Scientist: The target is a protein adenylyltransferase: MEKEEILKLIRNLNPQIQDKYNAQIKAIFGSYVRGEETPDSDLDVLVEFNESANLLDLVELSQFLEDEIHINIDVVPIDTVRKEIKKQVMKEAILV

The starting antibody Fv, numbered sequentially along each chain, is: VH: QITLKESGPTLVKPTQTLTLTCTFSGFSLSAPSSGVSWIRQPPGKALEWLASIDRNDNKYYNPSLKSRLTVTKDTSKNQVVLTMTNMDPVDTATYYCARDIEGTLKYWGQGTLVTVSS VL: DIQMTQSPSSLSTSVGDRVTITCRASQDVDLFVAWYQQKPGKAPKLLIYDGAFLGSGVASRFSGSGSGTDFTFTISSLQPEDVATYFCQQDESDALTFGQGTKLEIK

Structure prediction before any mutation:
């Protein structure tokens, strides 16, 4: 699946994700964005969780995305990324 | 629901020390990426950052005011305390505390106006 | 200290108009700029963070863009409730700094 198709699918899913998982996907990054992915690669997604979110929301969101996209998903909450690492991530990130 | 509220004196005389307390709920300073920052705003003027404290007790101060500022926390009481020495009328401002997530000030208290005059 | 310079300092425009406010950093701050709205007598409210991400519960008419030293904040269609002062803030360094603000009025 091309990264443009992934972005379109995620944009279409975000309303449901916000409603069900108290979250919003903000960007994708990593090997899929760089074109370096393998069949076993994770799709890295930056996610904003709202104040109502809990650990179950993170786990269930990951499973939901894998079921919809058929790619391993690495859910990364935006507020857990250290600033030094965030600089590198944001240089390559594609906004949703 | 996340809330922050500033408390302390509203009138301070020149040369006195100002002590303000930020009491918050709905988050803990023990949580990842949690911090609290103090910001002030003189009436009709720009915002000025004063100090920050994070979950690891790292403290950051505005360099131009560093000699006058101390920030401390009490995680068990959900409180952060700002002390500013040698107050002057130019320090008259509304003082805010805010939840600081890696430098982004996501939630703000309502603010408290502190007037410095004789 | 990283200086943040906003432009314009004040702006008066009509409901439904597109509003653009710019912010220039004195040195490279990557994407680490936030935008805040402050209504008279109220605390600031976060609208945009990390240059472009919309804050939780913030209307989609608000947006941010830019990287490095030049940043833009946009209201796609001005509403009456958007009358406020807007300011940018960098957090690339340990010493947070704010722009001087842009007062937005209608008419």
């Amino acid at each position: 699946m091309e990264k443009e198709e992934i972005l379109k699918l995620i944009r279409n899913l975000n309303p449901q994700i916000q409603d069900k998982y108290n979250a919003q996907i903000k960007a994708i990054f990593g090997s899929y964005v760089r074109g370096e992915e393998t069949p076993d690669s994770d799709l890295d997604v930056l996610v904003e969780f709202n104040e109502s979110a809990n650990l179950l929301d993170l786990v269930e969101l990951s499973q939901f995305l894998e079921d919809e996209i058929h790619i391993n998903i690495d859910v990364v909450p935006i507020d857990t990324v250290r600033k030094e690492i965030k600089k590198q991530v944001m240089k390559e990130a594609i906004l949703v | 629901q996340i809330t922050l509220k500033e408390s302390g004196p509203t009138l301070v005389k020149p040369t006195q020390t100002l002590t303000l307390t930020c009491t918050f709920s709905g988050f803990s300073l023990s949580a990842p990426s949690s911090g609290v920052s103090w910001i002030r705003q003189p009436p009709g003027k720009a915002l000025e950052w004063l100090a920050s404290i994070d979950r690891n007790d790292n403290k950051y101060y505005n360099p131009s005011l560093k000699s006058r500022l101390t920030v401390t926390k009490d995680t068990s009481k959900n409180q952060v305390v700002l002390t500013m020495t040698n107050m002057d009328p130019v320090d008259t401002a509304t003082y805010y505390c805010a939840r600081d997530i890696e430098g982004t000030l996501k939630y703000w208290g309502q603010g408290t106006l502190v007037t410095v005059s004789s | 200290d990283i200086q943040m310079t906003q432009s314009p300092s004040s702006l008066s425009t009509s409901v439904g108009d597109r509003v653009t406010i710019t912010c220039r950093a004195s040195q490279d701050v990557d994407l680490f700029v936030a935008w805040y709205q402050q209504k008279p007598g109220k605390a600031p409210k976060l609208l945009i963070y990390d240059g472009a991400f919309l804050g939780s519960g913030v209307a989609s008419r608000f947006s941010g863009s830019g990287s490095g030293t030049d940043f833009t904040f946009t209201i796609s269609s001005l509403q009456p409730e958007d009358v406020a002062t807007y300011f940018c803030q960098q957090d690339e360094s340990d010493a947070l700094t704010f722009g001087q603000g842009t007062k937005l009025e209608i008419k």

All structures and binding effects here are computed predictions, not measurements.

What does VL Phe53→Trp do?

Colleague: The modelled interface deteriorates. In CDR-L2, phenylalanine rests against the target's Lys26, Ile78, Met90 and Leu95. Tryptophan keeps those neighbours and adds Ala27, so the larger ring may simply fit this mostly hydrophobic patch less comfortably.

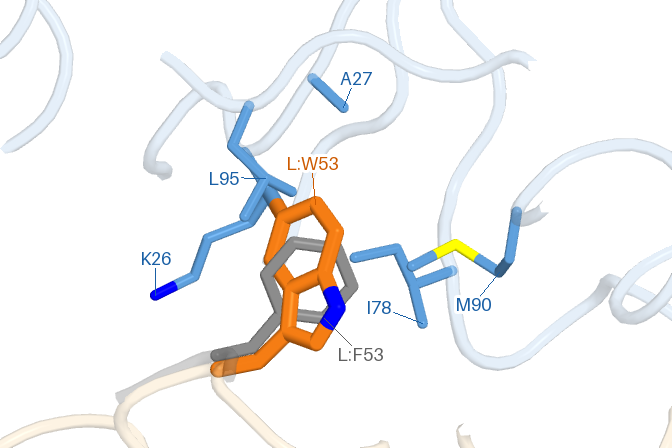
VL Phe53→Trp, with the old side chain gray, the new one orange, and target Lys26, Ala27, Ile78, Met90 and Leu95 blue. These views use one predicted model apiece and draw its polar contacts as dashes; the text follows the consensus of the predictions, so the two can differ.

Scientist: What about VH Ser33→Lys/VL Asp30→Leu?

Colleague: This pair makes the modelled interface deteriorate. Originally, the CDR-H1 serine hydrogen-bonds to the backbone of target Asp79, and the CDR-L1 aspartate forms a salt bridge with target Lys87. Losing either could matter, but the variant cannot be placed reliably on the target.

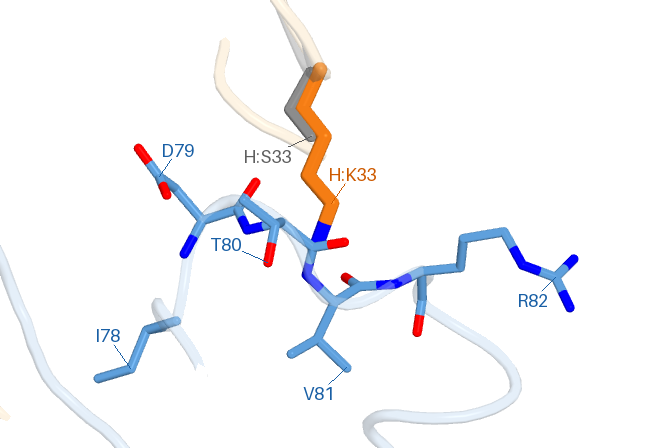
VH Ser33→Lys, overlaid on the earlier design's pose, near target Asp79, Thr80 and Val81.

Scientist: And VH Lys106→Leu, in CDR-H3?

Colleague: The modelled interface deteriorates sharply. Lysine pairs with target Glu48, which uncharged leucine cannot do. That is a plausible cause, though the variant's binding geometry is uncertain.

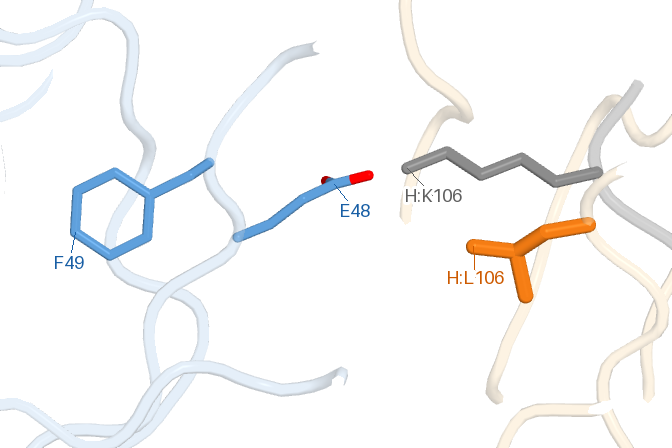
VH Lys106→Leu beside target Glu48 and Phe49.

Scientist: How does VH Ser33→Asn/VH Glu102→Asn fare?

Colleague: The modelled interface improves, and this becomes the current lead. VH Asn33 hydrogen-bonds to the target backbone at Val81 as well as Asp79. In CDR-H3, where glutamate only grazed the target, VH Asn102 bonds to the Val81 backbone, lies against Lys83 and bonds to it through its own backbone. Short amides seem suited to this exposed main chain, although neither edit can be credited alone.

Elsewhere, VH Lys106 gains a salt bridge to target Asp79, and target Glu51 trades a hydrogen bond with VH Tyr107 for one with the VH Ile2 backbone.

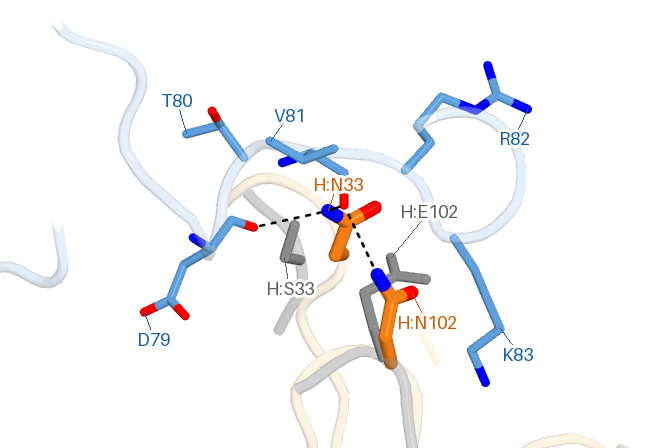
VH Ser33→Asn/VH Glu102→Asn along target Asp79 to Lys83.

Scientist: From there, what happens with VH Lys106→Asn?

Colleague: There is a large deterioration in the modelled interface. Asparagine gives up the salt bridge to target Asp79 and finds no stable partner, though VH Arg99 picks up that aspartate. Together with the leucine variant, this suggests the position needs a long, positively charged side chain.

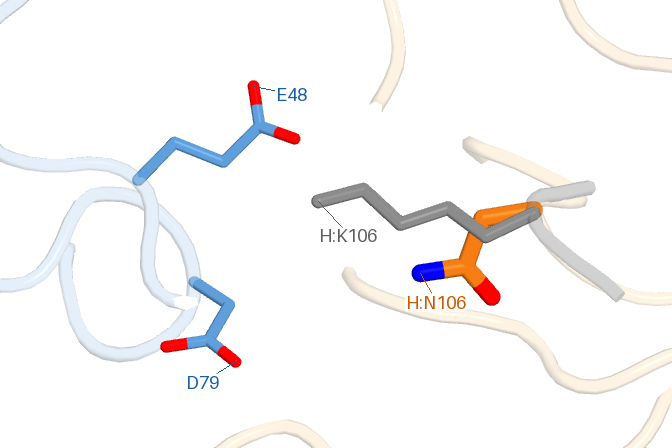
VH Lys106→Asn with target Glu48 and Asp79.

Scientist: What of VH Asn33→Arg/VH Asn102→Tyr?

Colleague: The modelled interface deteriorates greatly. Arginine still bonds to the backbone of target Asp79, but both bonds to Val81 disappear, and tyrosine only skims the surface. VH Pro32 and VH Ile101 also lose their packing. The bulkier pair may keep these loops from settling closely.

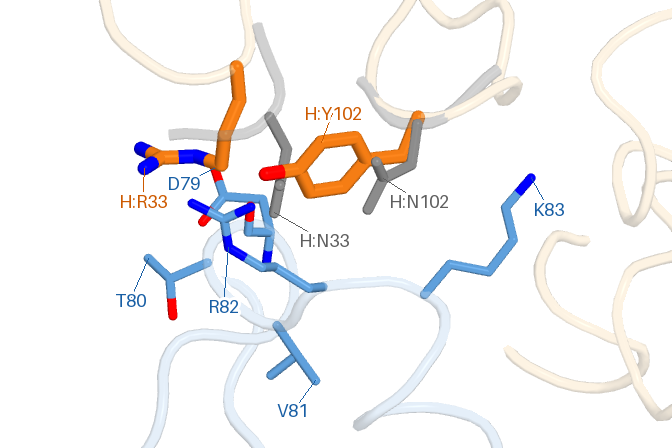
VH Asn33→Arg/VH Asn102→Tyr along target Asp79 to Lys83.

Scientist: And VL Phe53→Tyr?

Colleague: With tyrosine, the modelled interface deteriorates. Like tryptophan, it retains the original contacts and reaches target Ala27, while VH Tyr107 comes away from target Glu51. Both replacements add size and a polar group, so the patch appears to prefer a plain phenyl ring.

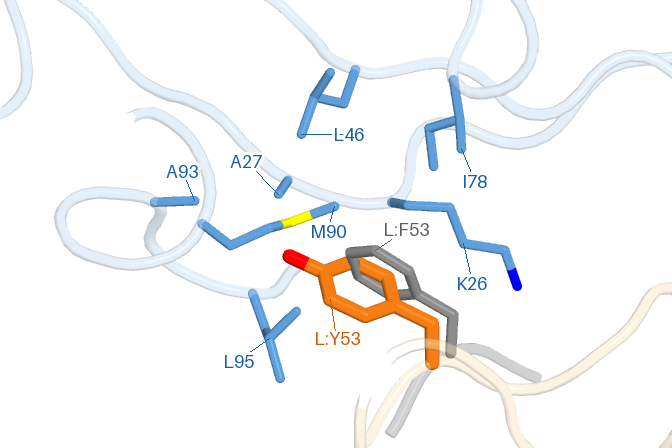
VL Phe53→Tyr among target Lys26, Ala27, Ile78, Met90 and Leu95.

Scientist: What does VL Asp91→Tyr do in CDR-L3?

Colleague: The modelled interface is essentially unchanged, so the current lead stays. A salt bridge to target Lys83 goes, but the backbone hydrogen bond to it survives, and the VL Glu92 backbone adds another. The charge looks dispensable.

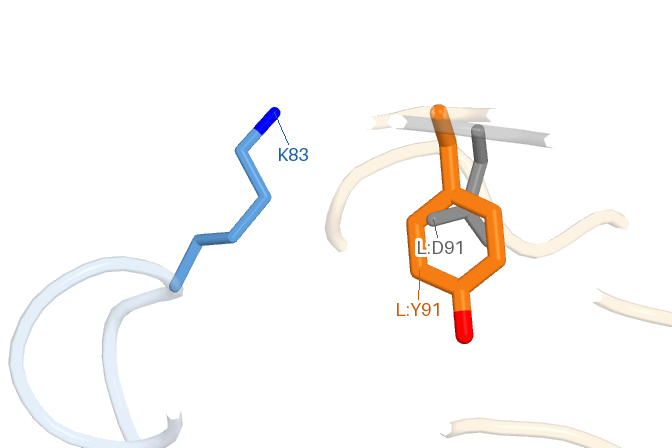
VL Asp91→Tyr beside target Lys83.

Scientist: How about VH Ile101→Tyr, in CDR-H3?

Colleague: The modelled interface deteriorates severely. Tyrosine preserves isoleucine's contact with target Asp79 and adds a hydrogen bond to Glu51. However, VH Ile2 and VH Asn33 lose their bonds to target Glu51 and Val81 respectively, and VH Pro32 leaves target Thr80. Accommodating the ring probably disturbs its neighbours.

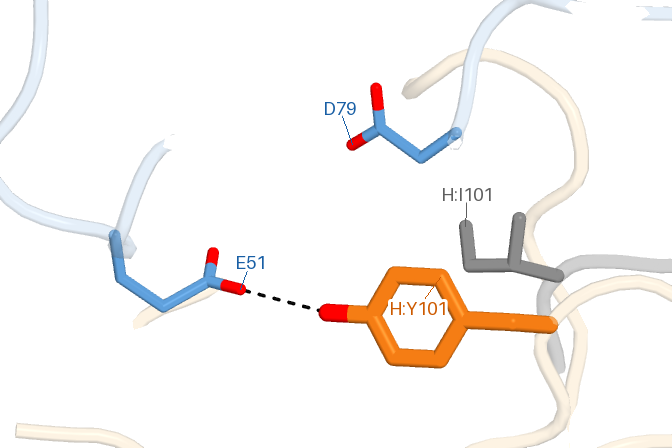
VH Ile101→Tyr with target Glu51 and Asp79.

Scientist: And VL Phe32→Glu, in CDR-L1?

Colleague: Here the modelled interface deteriorates. Phenylalanine lies against target Lys86 and Lys87, whereas glutamate touches only Lys83 and forms no salt bridge. Lysines have long hydrocarbon stems, which a ring may cover better than an acid does.

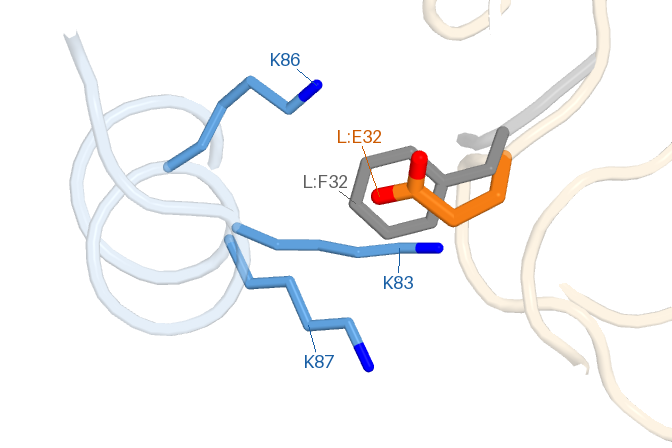
VL Phe32→Glu facing target Lys83, Lys86 and Lys87.

Scientist: What follows from the framework edit VL Tyr49→Met?

Colleague: A deterioration of the modelled interface. Tyrosine hydrogen-bonds to target Glu48 and nestles against both it and Ile78. Methionine, lacking the ring and hydroxyl, hardly reaches Glu48, which likely explains the loss.

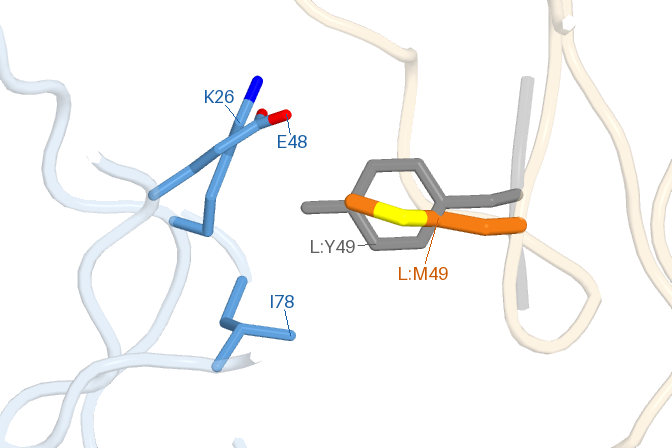
VL Tyr49→Met near target Lys26, Glu48 and Ile78.

Scientist: What about VL Phe32→Trp?

Colleague: The modelled interface deteriorates. Tryptophan keeps contact with target Lys86 and Lys87 and adds Lys83, so the contacts do not explain the result. Being aromatic is apparently not enough.

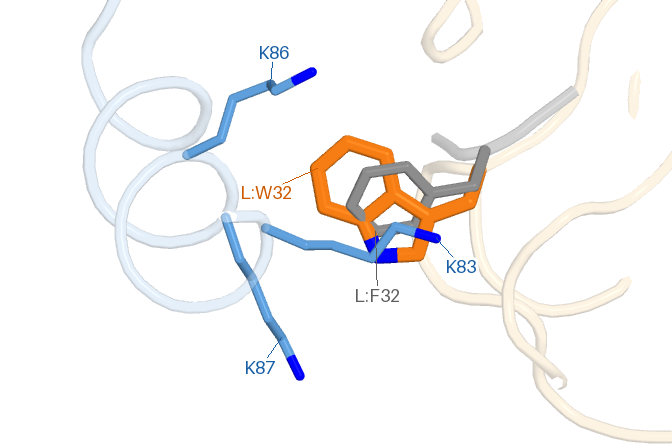
VL Phe32→Trp facing target Lys83, Lys86 and Lys87.

Scientist: And VL Leu54→Lys, in CDR-L2?

Colleague: The modelled interface holds about level, and the edit is not kept. Either residue hydrogen-bonds to target Lys26 through its backbone, presumably leaving the side chain free to vary.

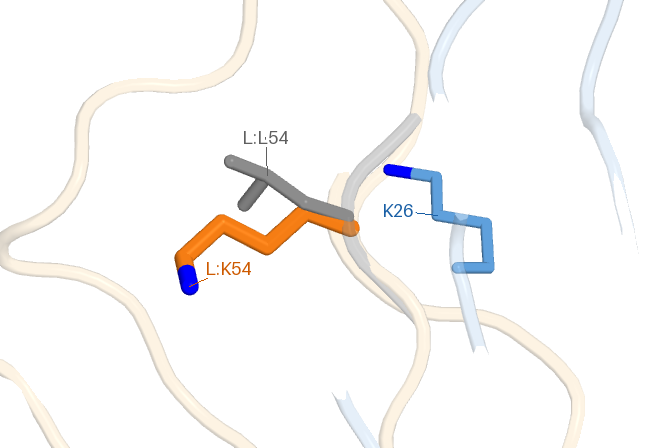
VL Leu54→Lys beside target Lys26.

Scientist: How does VH Asn102→Tyr/VL Tyr49→His compare?

Colleague: Against the current lead, the modelled interface deteriorates. VH Tyr102 leans on target Val81 and Arg82 but lacks asparagine's hydrogen bonds, and VH Asn33 loses its Val81 bond too. VL His49 still bonds to target Glu48 but no longer packs against it or Ile78. Either edit could be responsible.

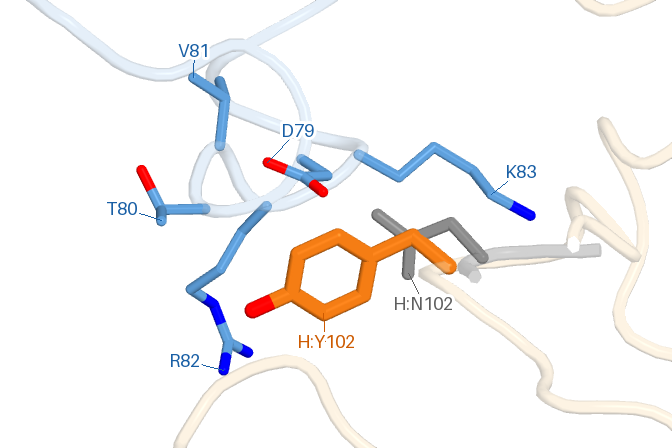
VH Asn102→Tyr along target Asp79 to Lys83.

Scientist: What does VL Gly55→Leu do in CDR-L2?

Colleague: It improves the modelled interface and joins the current lead. Glycine merely brushes target Glu48, and leucine makes only glancing contact with Glu48 and Lys26. But neighbouring VL Ser56 gains hydrogen bonds to target Gln24 and Glu48, and VL Asp30 settles against target Lys87. The benefit may be indirect, with the loop steadier once flexible glycine is replaced.

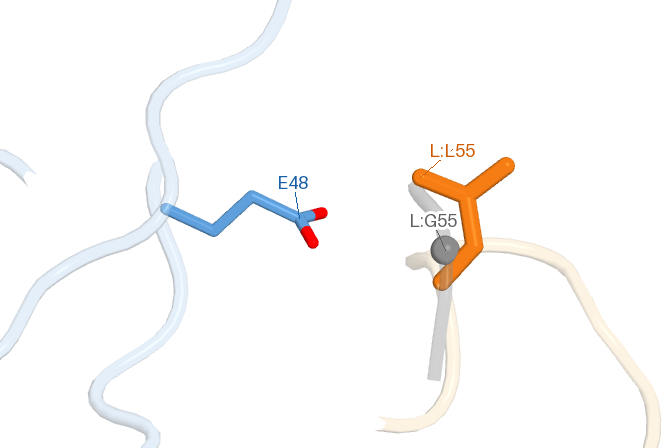
VL Gly55→Leu near target Glu48.

Scientist: And VL Leu54→Val/VL Asp91→Gly?

Colleague: The modelled interface improves, and both edits are carried forward. Valine keeps the backbone bond to target Lys26. Glycine drops the salt bridge to target Lys83 but keeps its backbone bond, and the VL Glu92 backbone adds another. VL Tyr91 makes that same exchange without benefit, so these contacts neither explain the gain nor show which edit supplies it.

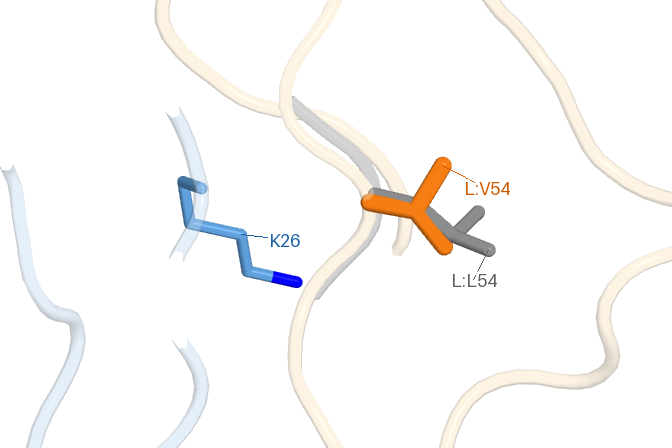
VL Leu54→Val beside target Lys26.

Scientist: Which design is best overall?

Colleague: The one combining VH Ser33→Asn/VH Glu102→Asn with VL Leu54→Val/VL Gly55→Leu/VL Asp91→Gly. Its modelled interface is greatly improved over the start, and its pose is predicted with confidence.

Its sequence is: VH: QITLKESGPTLVKPTQTLTLTCTFSGFSLSAPNSGVSWIRQPPGKALEWLASIDRNDNKYYNPSLKSRLTVTKDTSKNQVVLTMTNMDPVDTATYYCARDINGTLKYWGQGTLVTVSS VL: DIQMTQSPSSLSTSVGDRVTITCRASQDVDLFVAWYQQKPGKAPKLLIYDGAFVLSGVASRFSGSGSGTDFTFTISSLQPEDVATYFCQQGESDALTFGQGTKLEIK

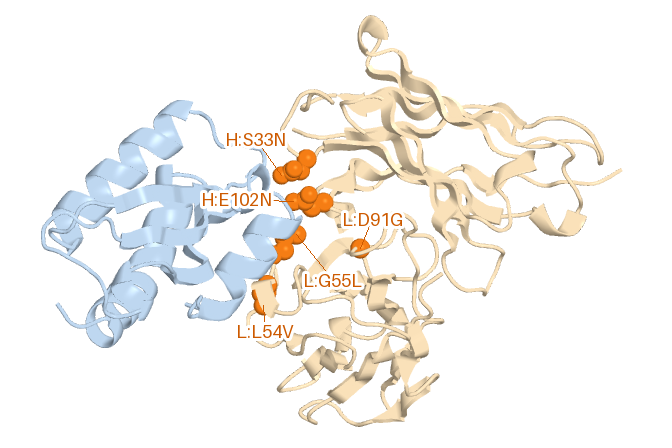
The final complex, with the target pale blue, the binder pale orange and side chains that differ from the start as orange spheres.

Scientist: So what does this target want from a binder?

Colleague: On VH, the predictions favor asparagines at 33 and 102 to hydrogen-bond with the target backbone at Asp79 and Val81, isoleucine at 101 against Asp79, and lysine at 106 to pair with a nearby target acid.

On VL, they favor phenylalanine at 53 for the target patch around Ile78, Met90 and Leu95, and at 32 for the target's helical lysines. VL Tyr49 and VL Ser56 offer hydroxyls to target Glu48, with leucine preferred over glycine at VL 55. VL Asp50 and VL Glu92 pair with target Lys86 and Lys87, though neither acid is varied. VL 54 and 91 bond through their backbones and tolerate quite different side chains.

The predictions argue against removing the charge at VH 106, crowding VH 33, 101 and 102 with bulky residues, or replacing the rings at VL 32, 49 and 53, even when a substitute touches more of the target.